Designing a nanobody against a YwqK family antitoxin

The site on this YwqK family antitoxin from Pedobacter petrophilus poses a problem of mixed chemistry. Its strands expose aromatic and aliphatic side chains among charged and polar ones, so a binder must cover greasy patches without stranding polar groups that would otherwise bond to water.

Target sequence: MMLSLNGKYLNGKYKIPLDEKIYALYNIKNGMITGDAFWYTNGGHLECKLEYKRGVCNGLKENFDNDGKVWLRQEYKNGKQDGLSEMYSNGLLNIKSEYKKGKRDGKQISYSSGKLISETEY

Starting nanobody (VHH) sequence: QVQLVESGGGLVQAGGSLRLSCVVSGSTLSNNIMGWYRQAPGKQRELVAAIADGDETYYVDSVKGRFTISKDNAKKTVYLQMNSLKPEDTADYFCNLWEQDGPHRSVWGQGTQVTVSS

Predicted starting complex, target first:
């Protein structure tokens, strides 16, 4: 997706209101989101951070709780989940899942208080 | 066009229960993170619970053991079962969808008010 204004592709850092409750901070090069993008509530709380390469999600996506701790970390390749998805509760790994090309593919491991409690194959 | 509509809020006495519903149109629940947030008067909106693809769940400490998030993919509905309600749970409750594929947009509902009286 190529972002433009007045017929010219955007370059630079942009603060984009997404709706009345949240805004994004983007780095844009030749109309393509690149590097780290950030989503904040209007109160300034970081909700999500996502790595982009040439307009496409590629790298880590992290969602943050009210205390600024990561509660969900997911790997992306070429715009799709590919790799690990890890959900945390109070800094402890709660669920770890494997994804390929946007779909669960591999193991899902659940933990309770740091102890493995189940394992499922997908 | 993705839209979220919350329902199930109301007035309840402390110790009581409510079940909130969030109906999603214009998308599916699969490959999306669904969440419930709340905002009390004069306070910032805060995450309450979230459910990811594969039914991974997250809860803030203040609601663990009392609230349960769930979803029904066929009905495109996300639920928040709230038990043992306390006056401090009083807030507007908002449903949220984060797209995990494509543009990764965040979509919000209009909210439903929950009031817990002592």
């Amino acid at each position: 997706m190529m972002l433009s204004l007045n017929g010219k592709y955007l370059n630079g850092k942009y603060k984009i209101p997404l709706d009345e409750k949240i805004y994004a901070l983007y780095n844009i090069k030749n109309g393509m989101i690149t590097g780290d993008a950030f989503w904040y509530t209007n109160g300034g709380h970081l909700e999500c951070k996502l790595e982009y390469k040439r307009g496409v999600c590629n790298g880590l996506k992290e969602n943050f709780d009210n205390d600024g701790k990561v509660w969900l970390r997911q790997e992306y390749k070429n715009g799709k989940q590919d790799g690990l998805s890890e959900m945390y509760s109070n800094g402890l790994l709660n669920i770890k899942s494997e994804y390929k090309k946007g779909k669960r593919d591999g193991k899902q491991i659940s933990y309770s208080s740091g102890k493995l409690i189940s394992e499922t194959e997908y | 066009q993705v839209q979220l509509v919350e329902s199930g809020g109301g007035l309840v006495q402390a110790g009581g229960s409510l079940r909130l519903s969030c109906v999603v149109s214009g998308s599916t629940l699969s490959n999306n993170i669904m969440g419930w947030y709340r905002q009390a008067p004069g306070k910032q909106r805060e995450l309450v619970a979230a459910i990811a693809d594969g039914d991974e769940t997250y809860y803030v400490d203040s609601v663990k053991g009392r609230f349960t998030i769930s979803k029904d993919n066929a009905k495109k509905t996300v639920y928040l079962q709230m038990n043992s309600l306390k006056p401090e749970d009083t807030a507007d409750y908002f449903c949220n969808l984060w797209e995990q594929d494509g543009p990764h947009r965040s979509v919000w509902g209009q909210g439903t008010q929950v009031t817990v009286s002592s």

All structures and binding outcomes here are computational estimates, and none has been measured. Residues are numbered sequentially along each chain, not by an antibody scheme. Every mutation is in the binder, and each mutant is built from and compared with the template, the best design so far.

What is the impact of Q to E at position 100, in CDR3, on binding strength?

Prediction: Binding strength decreases. Binder Q100 hydrogen-bonds through its backbone to target Y76, whereas the mutant cannot be placed reliably on the target. Glutamate has the same backbone, so that contact does not explain the loss, though the added charge may be unwelcome.

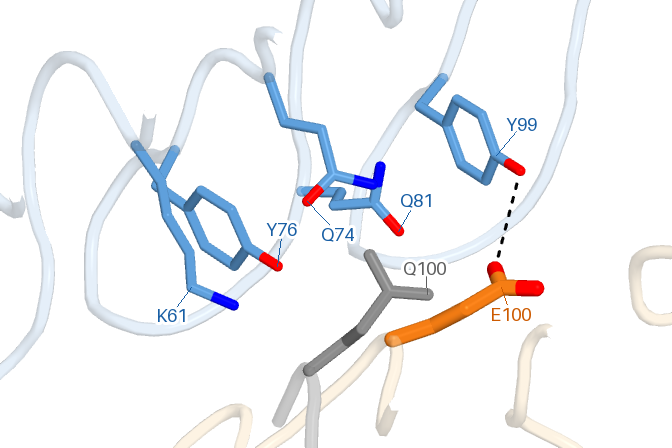
Q to E at position 100 near target Q74 and Y76, with the old side chain gray, the new one orange and target residues blue. The close-ups each come from a single predicted structure, whose polar contacts are dashed; a bond that most other predictions lack is treated as absent in the text.

How does Y to F at position 58, in CDR2, alter recognition of the target?

Prediction: Recognition worsens. Binder Y58 rests against target W71, Y88 and S89, but the mutant has no dependable binding position. Phenylalanine keeps the ring and drops only the hydroxyl, so these packing contacts leave the result unexplained.

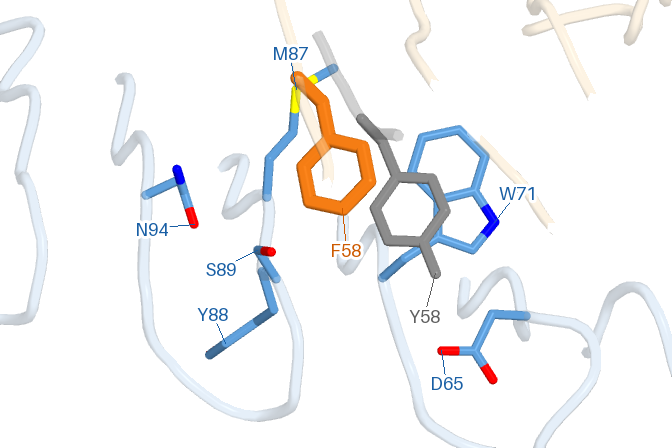
Y to F at position 58, with target W71, Y88 and S89.

Suppose you need a binder at least as good as the template. Does Y to D at position 58 clear that bar?

Prediction: No, it falls short. The ring that covers target W71 gives way to a small carboxylate, and no credible complex emerges. A charged group is probably a poor partner for that aromatic surface, especially with target D65 nearby.

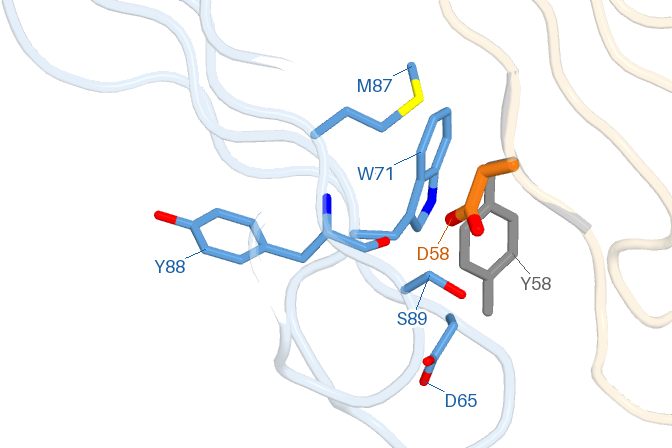
Y to D at position 58, overlaid on the template's pose, with target D65 and W71.

Gain, loss or no change from N to K at position 31, E to R at position 56 and H to F at position 104?

Prediction: A large gain, and this mutant becomes the template. In CDR2, binder E56 lies against target M87 and I95 and hydrogen-bonds to S97. The longer R56 keeps that packing, extends it to target Q108 and bonds to S85 and Y99 instead. In CDR3, binder F104 retains histidine's contacts with target L50, C57 and Y76 and adds W39 and K61, as suits a nonpolar ring in a largely greasy pocket.

In CDR1, binder N31 only grazes target G102, and K31 finds no lasting partner. Elsewhere, binder D53 gains a salt bridge to target R104, and the binder's G54 backbone bonds to target Q108. The mutations arrive together, so none can claim the gain alone.

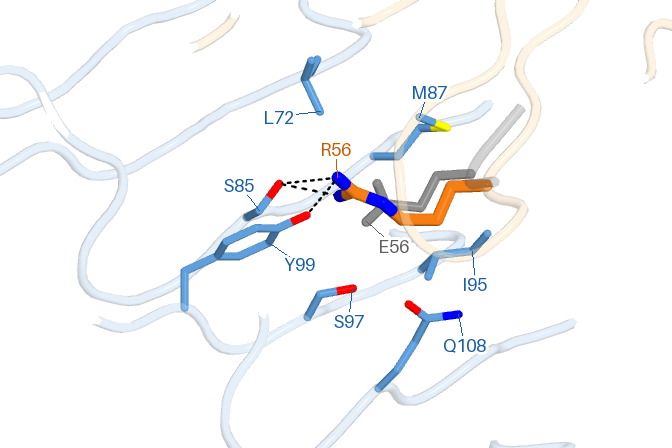
E to R at position 56, with target S85, M87, I95, Y99 and Q108.

Does G to D at position 54, in CDR2, favour or disfavour binding?

Prediction: It strongly disfavours binding. Binder D54 trades glycine's backbone bond to target Q108 for a hydrogen bond to Y99 and a salt bridge to R104. But binder D53 loses target R104, and binder R56 loses target Y99. The new carboxylate seems merely to take its neighbours' partners.

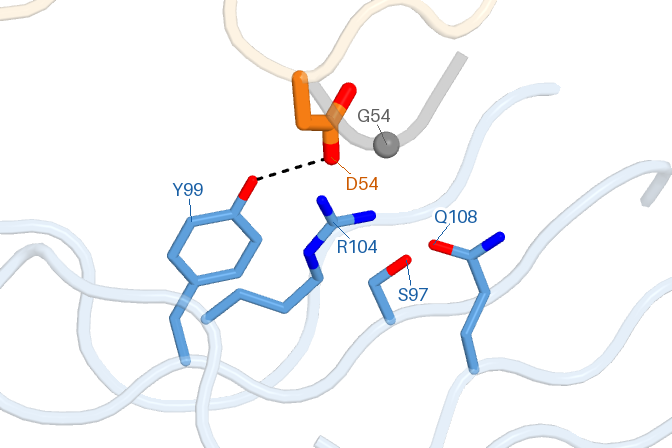
G to D at position 54, with target Y99, R104 and Q108.

What happens to binding strength with A to S at position 50, G to L at position 54 and S to G at position 106?

Prediction: It decreases sharply. In the template, binder A50 touches target W71, G54 bonds to target Q108, and S106 in CDR3 bonds to target D19. The mutant yields no trustworthy arrangement. Replacing the flexible G54 may again be costly, but the other mutations could equally contribute.

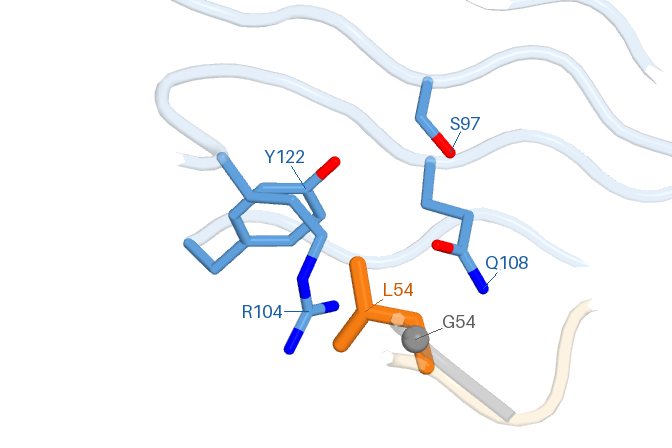
G to L at position 54, overlaid on the template's pose, with target R104 and Q108.

How do Y to M at position 58 and S to K at position 106 alter recognition?

Prediction: Recognition is about the same, and the template stays. Binder Y58 by now hydrogen-bonds to target D65 and lies against W71 and M87. M58 gives up D65 but keeps the nonpolar contacts, while binder K106 swaps serine's bond to target D19 for a salt bridge to E47. Either both mutations are tolerated or their effects cancel.

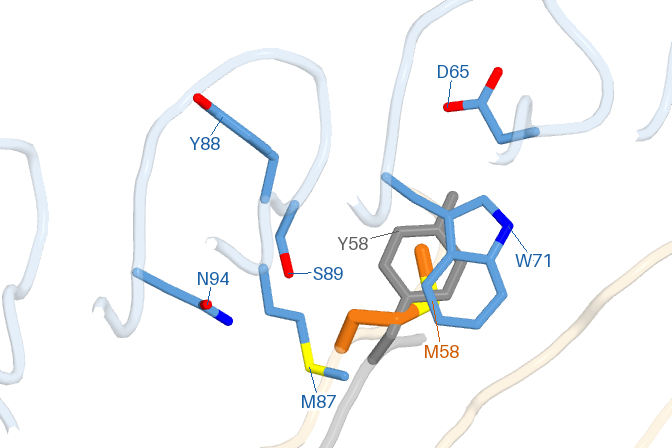
Y to M at position 58, with target D65, W71 and M87.

Is the mutant with A to L at position 52, in CDR2, at least as good as the template?

Prediction: No, it falls far short. Binder A52 only brushes target M87, and with leucine the complex is too uncertain to interpret. The larger side chain may not fit among its present neighbours, but no contact demonstrates this.

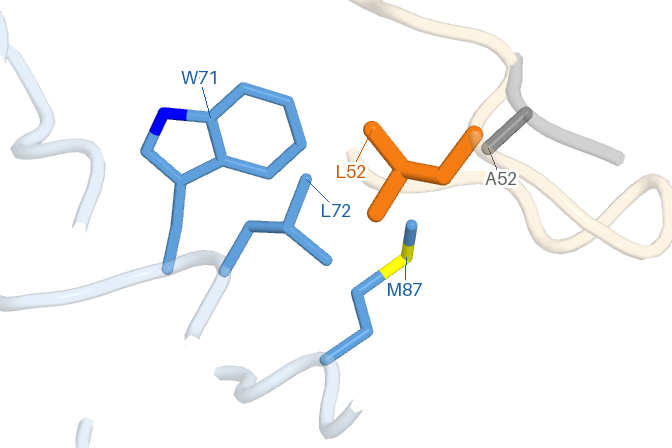
A to L at position 52, overlaid on the template's pose, with target W71, L72 and M87.

Gain, loss or no change from W to E at position 98, in CDR3?

Prediction: A gain, and the mutation is carried forward. Binder W98 leans on target I22 and W39, whereas E98 forms a salt bridge with target K61 and a hydrogen bond with N63. Satisfying these polar groups appears to be worth more than the tryptophan's packing.

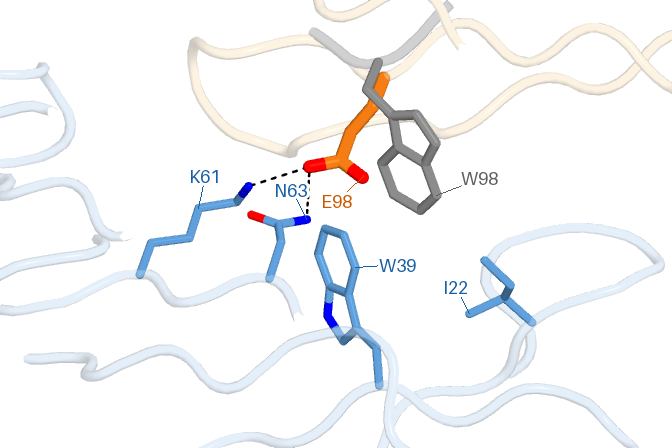
W to E at position 98, with target I22, W39, K61 and N63.

Do R to G at position 56, T to P at position 57 and F to Y at position 104 favour or disfavour binding?

Prediction: They strongly disfavour it. Binder G56 loses arginine's bonds to target S85 and Y99 and scarcely reaches M87 and I95, while P57 loses threonine's light contacts. Binder D53 also lets go of target Y99 and R104. Binder Y104 remains in its pocket and adds bonds to the backbone of target C57 and G79, so the damage plausibly lies in CDR2, though no mutation is isolated.

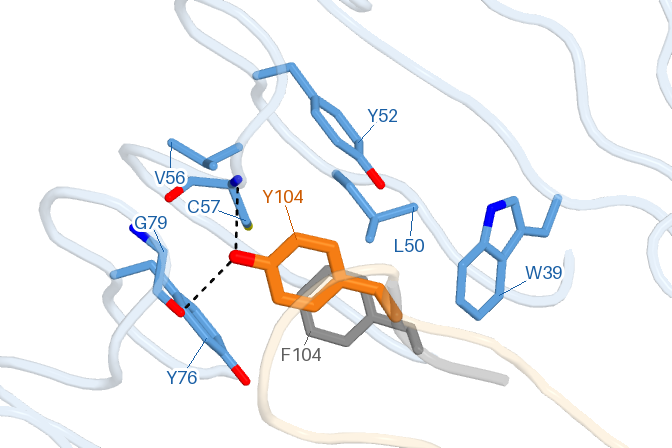
F to Y at position 104, with target W39, L50, C57, Y76 and G79.

What is the impact on binding strength of Q to L at position 100, F to Y at position 104 and V to A at position 107?

Prediction: It decreases sharply, and no reliable complex forms. Binder Q100 now hydrogen-bonds to target Q74, which a leucine side chain cannot do. The pocket around binder F104 must also accept a hydroxyl, while binder V107 has no lasting contact to lose. The blame cannot be divided among these CDR3 mutations.

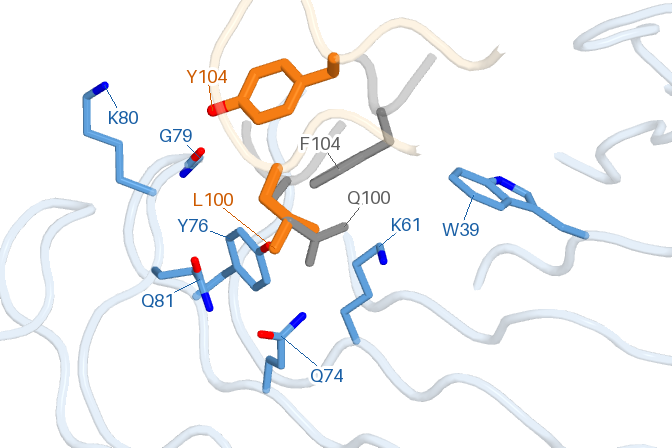
F to Y at position 104 and Q to L at position 100, overlaid on the template's pose, with target W39, Q74 and Y76.

How do Y to L at position 58 and Q to F at position 100 alter recognition?

Prediction: Recognition worsens greatly. Binder L58 leaves target D65 and W71 for M87, S89 and N94. Binder F100 keeps the backbone bond to target Y76 and meets Q81 and Y99, but loses Q74. The whole nanobody shifts, breaking backbone bonds from binder L47 to target N66 and binder G54 to target Q108. The new packing apparently cannot repay these losses.

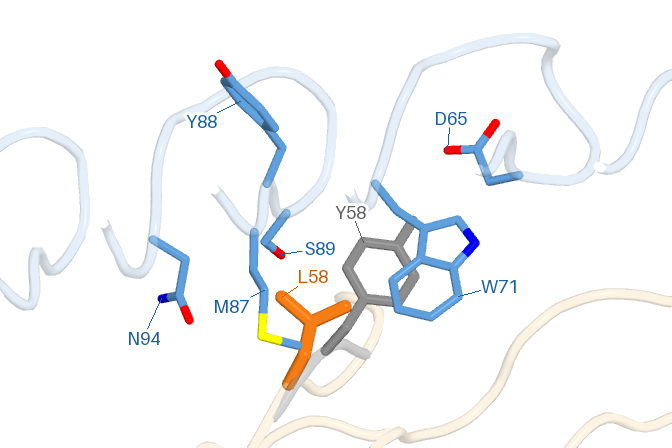
Y to L at position 58, with target W71, M87, S89 and N94.

With E98 now in the template, does G to D at position 54 clear the bar?

Prediction: No, it falls far short. Binder D54 again abandons target Q108 for Y99 and R104, this time without a salt bridge. Binder D53 and R56 lose the same partners as before, which strengthens the inference that aspartate disrupts an existing network.

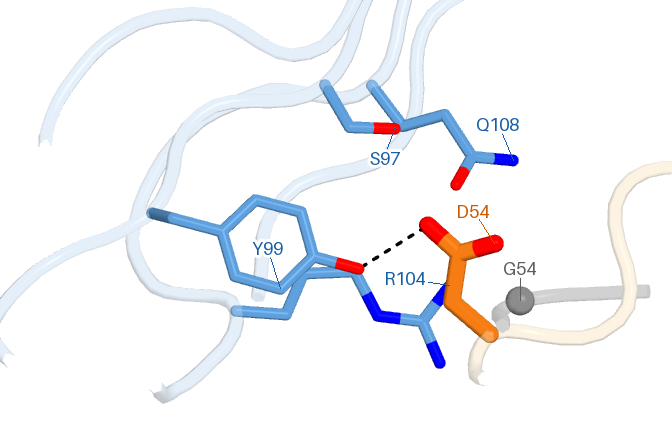
G to D at position 54, with target S97, Y99, R104 and Q108.

Gain, loss or no change from A to Y at position 50, in CDR2?

Prediction: A large loss. Binder Y50 touches target W71 just as alanine does, but the framework residue L47 no longer reaches it. The bulky ring seems to displace a neighbour without adding a partner.

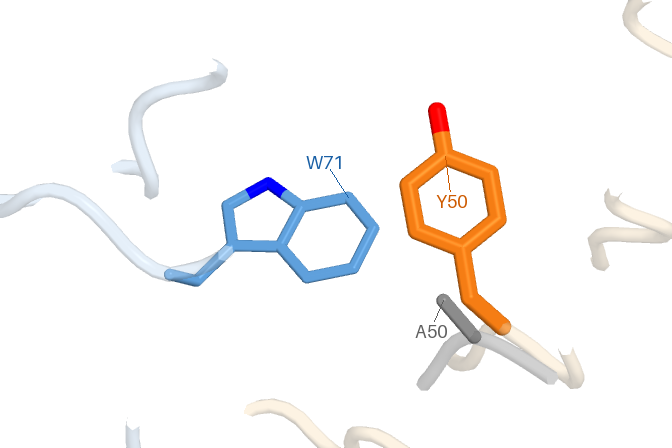
A to Y at position 50, with target W71.

Do A to L at position 52 and Y to W at position 58 favour or disfavour binding?

Prediction: They favour it, and this mutant becomes the template. Where alanine only skims target M87, binder L52 nestles against W71, L72 and M87. Binder W58 loses tyrosine's hydrogen bond to target D65, but covers D65, W71 and M87 and bonds to the backbone of Y88. Fuller burial of this patch probably outweighs the lost bonds, including that from binder L47 to target N66.

L52 alone fares badly on an earlier template, so its value appears to depend on context. W58 is never tested alone.

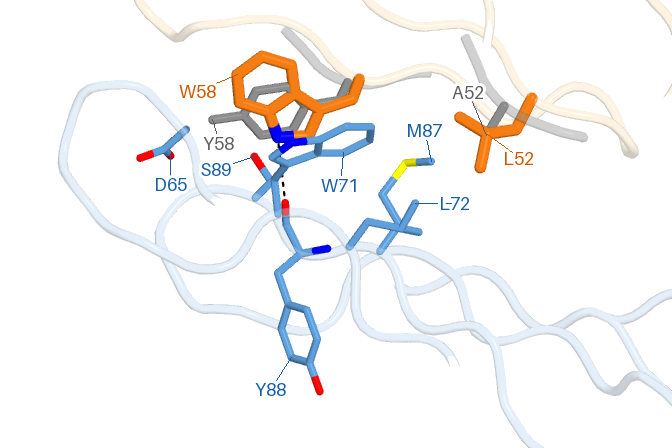
Y to W at position 58 and A to L at position 52, with target W71, L72, M87 and Y88.

What do T to L at position 57 and F to E at position 104 do to binding strength?

Prediction: It decreases sharply, with no convincing placement of the binder. Binder T57 has only glancing contact with target M87 and N94, while F104 fills the pocket lined by target W39, L50, C57, K61 and Y76. Burying a carboxylate there is probably costly despite the lysine, although L57 may share the blame.

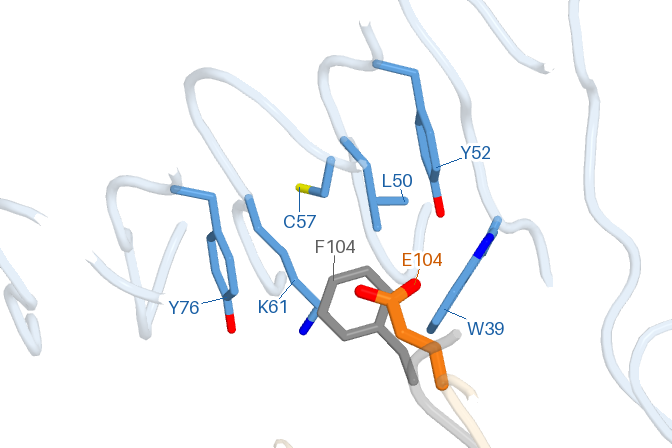
F to E at position 104, overlaid on the template's pose, with target W39, L50, K61 and Y76.

How do R to Y at position 56, G to L at position 102 and F to V at position 104 alter recognition?

Prediction: Recognition worsens. Binder Y56 bonds to target Q108 but loses S85, M87 and Y99, and the smaller V104 no longer reaches target L50 or C57. In CDR3, binder L102 improves on glycine's faint touch by contacting target V56 and G79 and pairing with the G79 backbone. That addition seems too small to offset the losses.

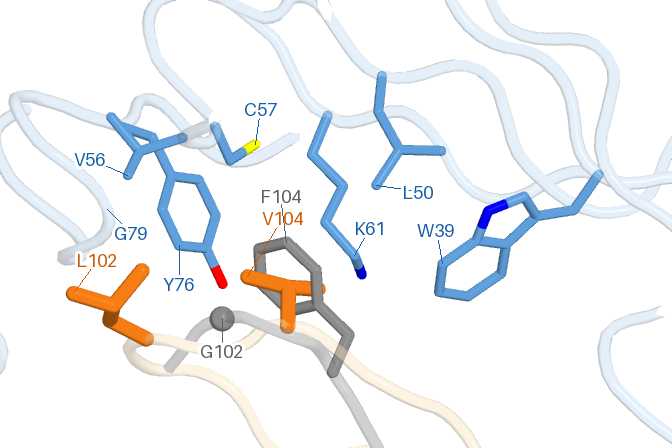
F to V at position 104 and G to L at position 102, with target L50, V56, C57 and G79.

Does T to W at position 57, in CDR2, match or surpass the template?

Prediction: No, it falls far short. Binder T57 only grazes target M87 and N94, yet the mutant has no dependable binding position. Such light contacts do not explain the result, though a bulky ring might disturb the neighbouring binder residues R56 and W58.

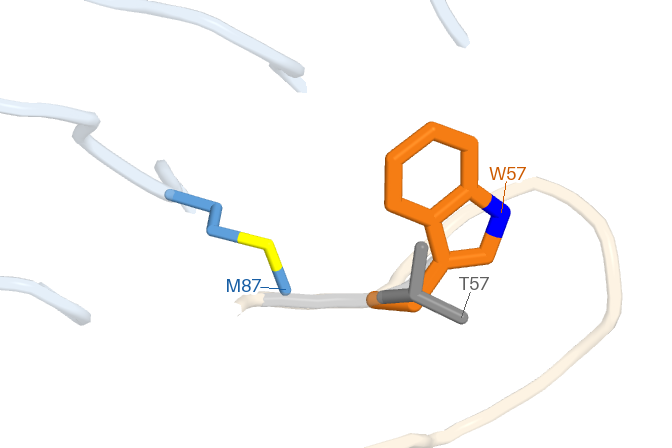
T to W at position 57, overlaid on the template's pose, with target M87.

The best design overall carries K31, L52, R56, W58, E98 and F104. It is predicted to bind far better than the starting nanobody, with a confidently modelled interface.

Final sequence: QVQLVESGGGLVQAGGSLRLSCVVSGSTLSKNIMGWYRQAPGKQRELVAAILDGDRTWYVDSVKGRFTISKDNAKKTVYLQMNSLKPEDTADYFCNLEEQDGPFRSVWGQGTQVTVSS

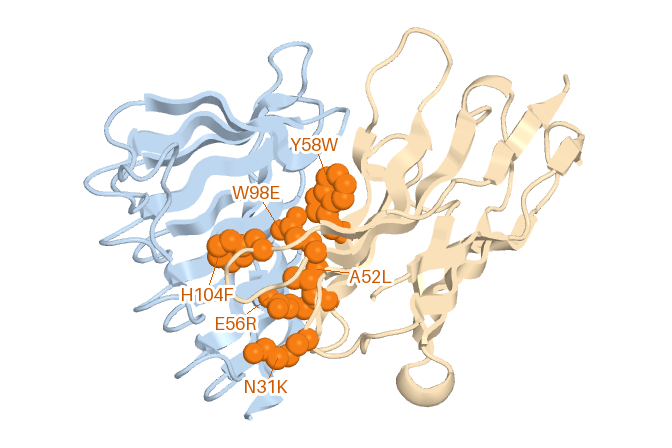
The final complex, with the target pale blue, the binder pale orange and side chains that differ from the start as orange spheres.

The predictions favour a binder that covers the target's nonpolar patches and pairs the polar groups around them. Over target W71, L72 and M87, they favour L52 and W58 together, beside a small A50. For the pocket around target W39, L50 and Y76, they favour a nonpolar ring, F104, although it is only tested alongside other mutations.

Among polar contacts, they favour an acidic residue at binder position 98 for target K61 and N63, and a neutral amide at 100 for target Q74. A long arginine at 56 reaches target S85 and Y99, while binder D53 pairs with target R104 and G54 bonds through its backbone to target Q108.

The predictions disfavour replacing binder G54, adding bulk at 50 or 57, and placing an acid at 58, 100 or probably 104. They also warn against new contacts that come at a neighbouring residue's expense.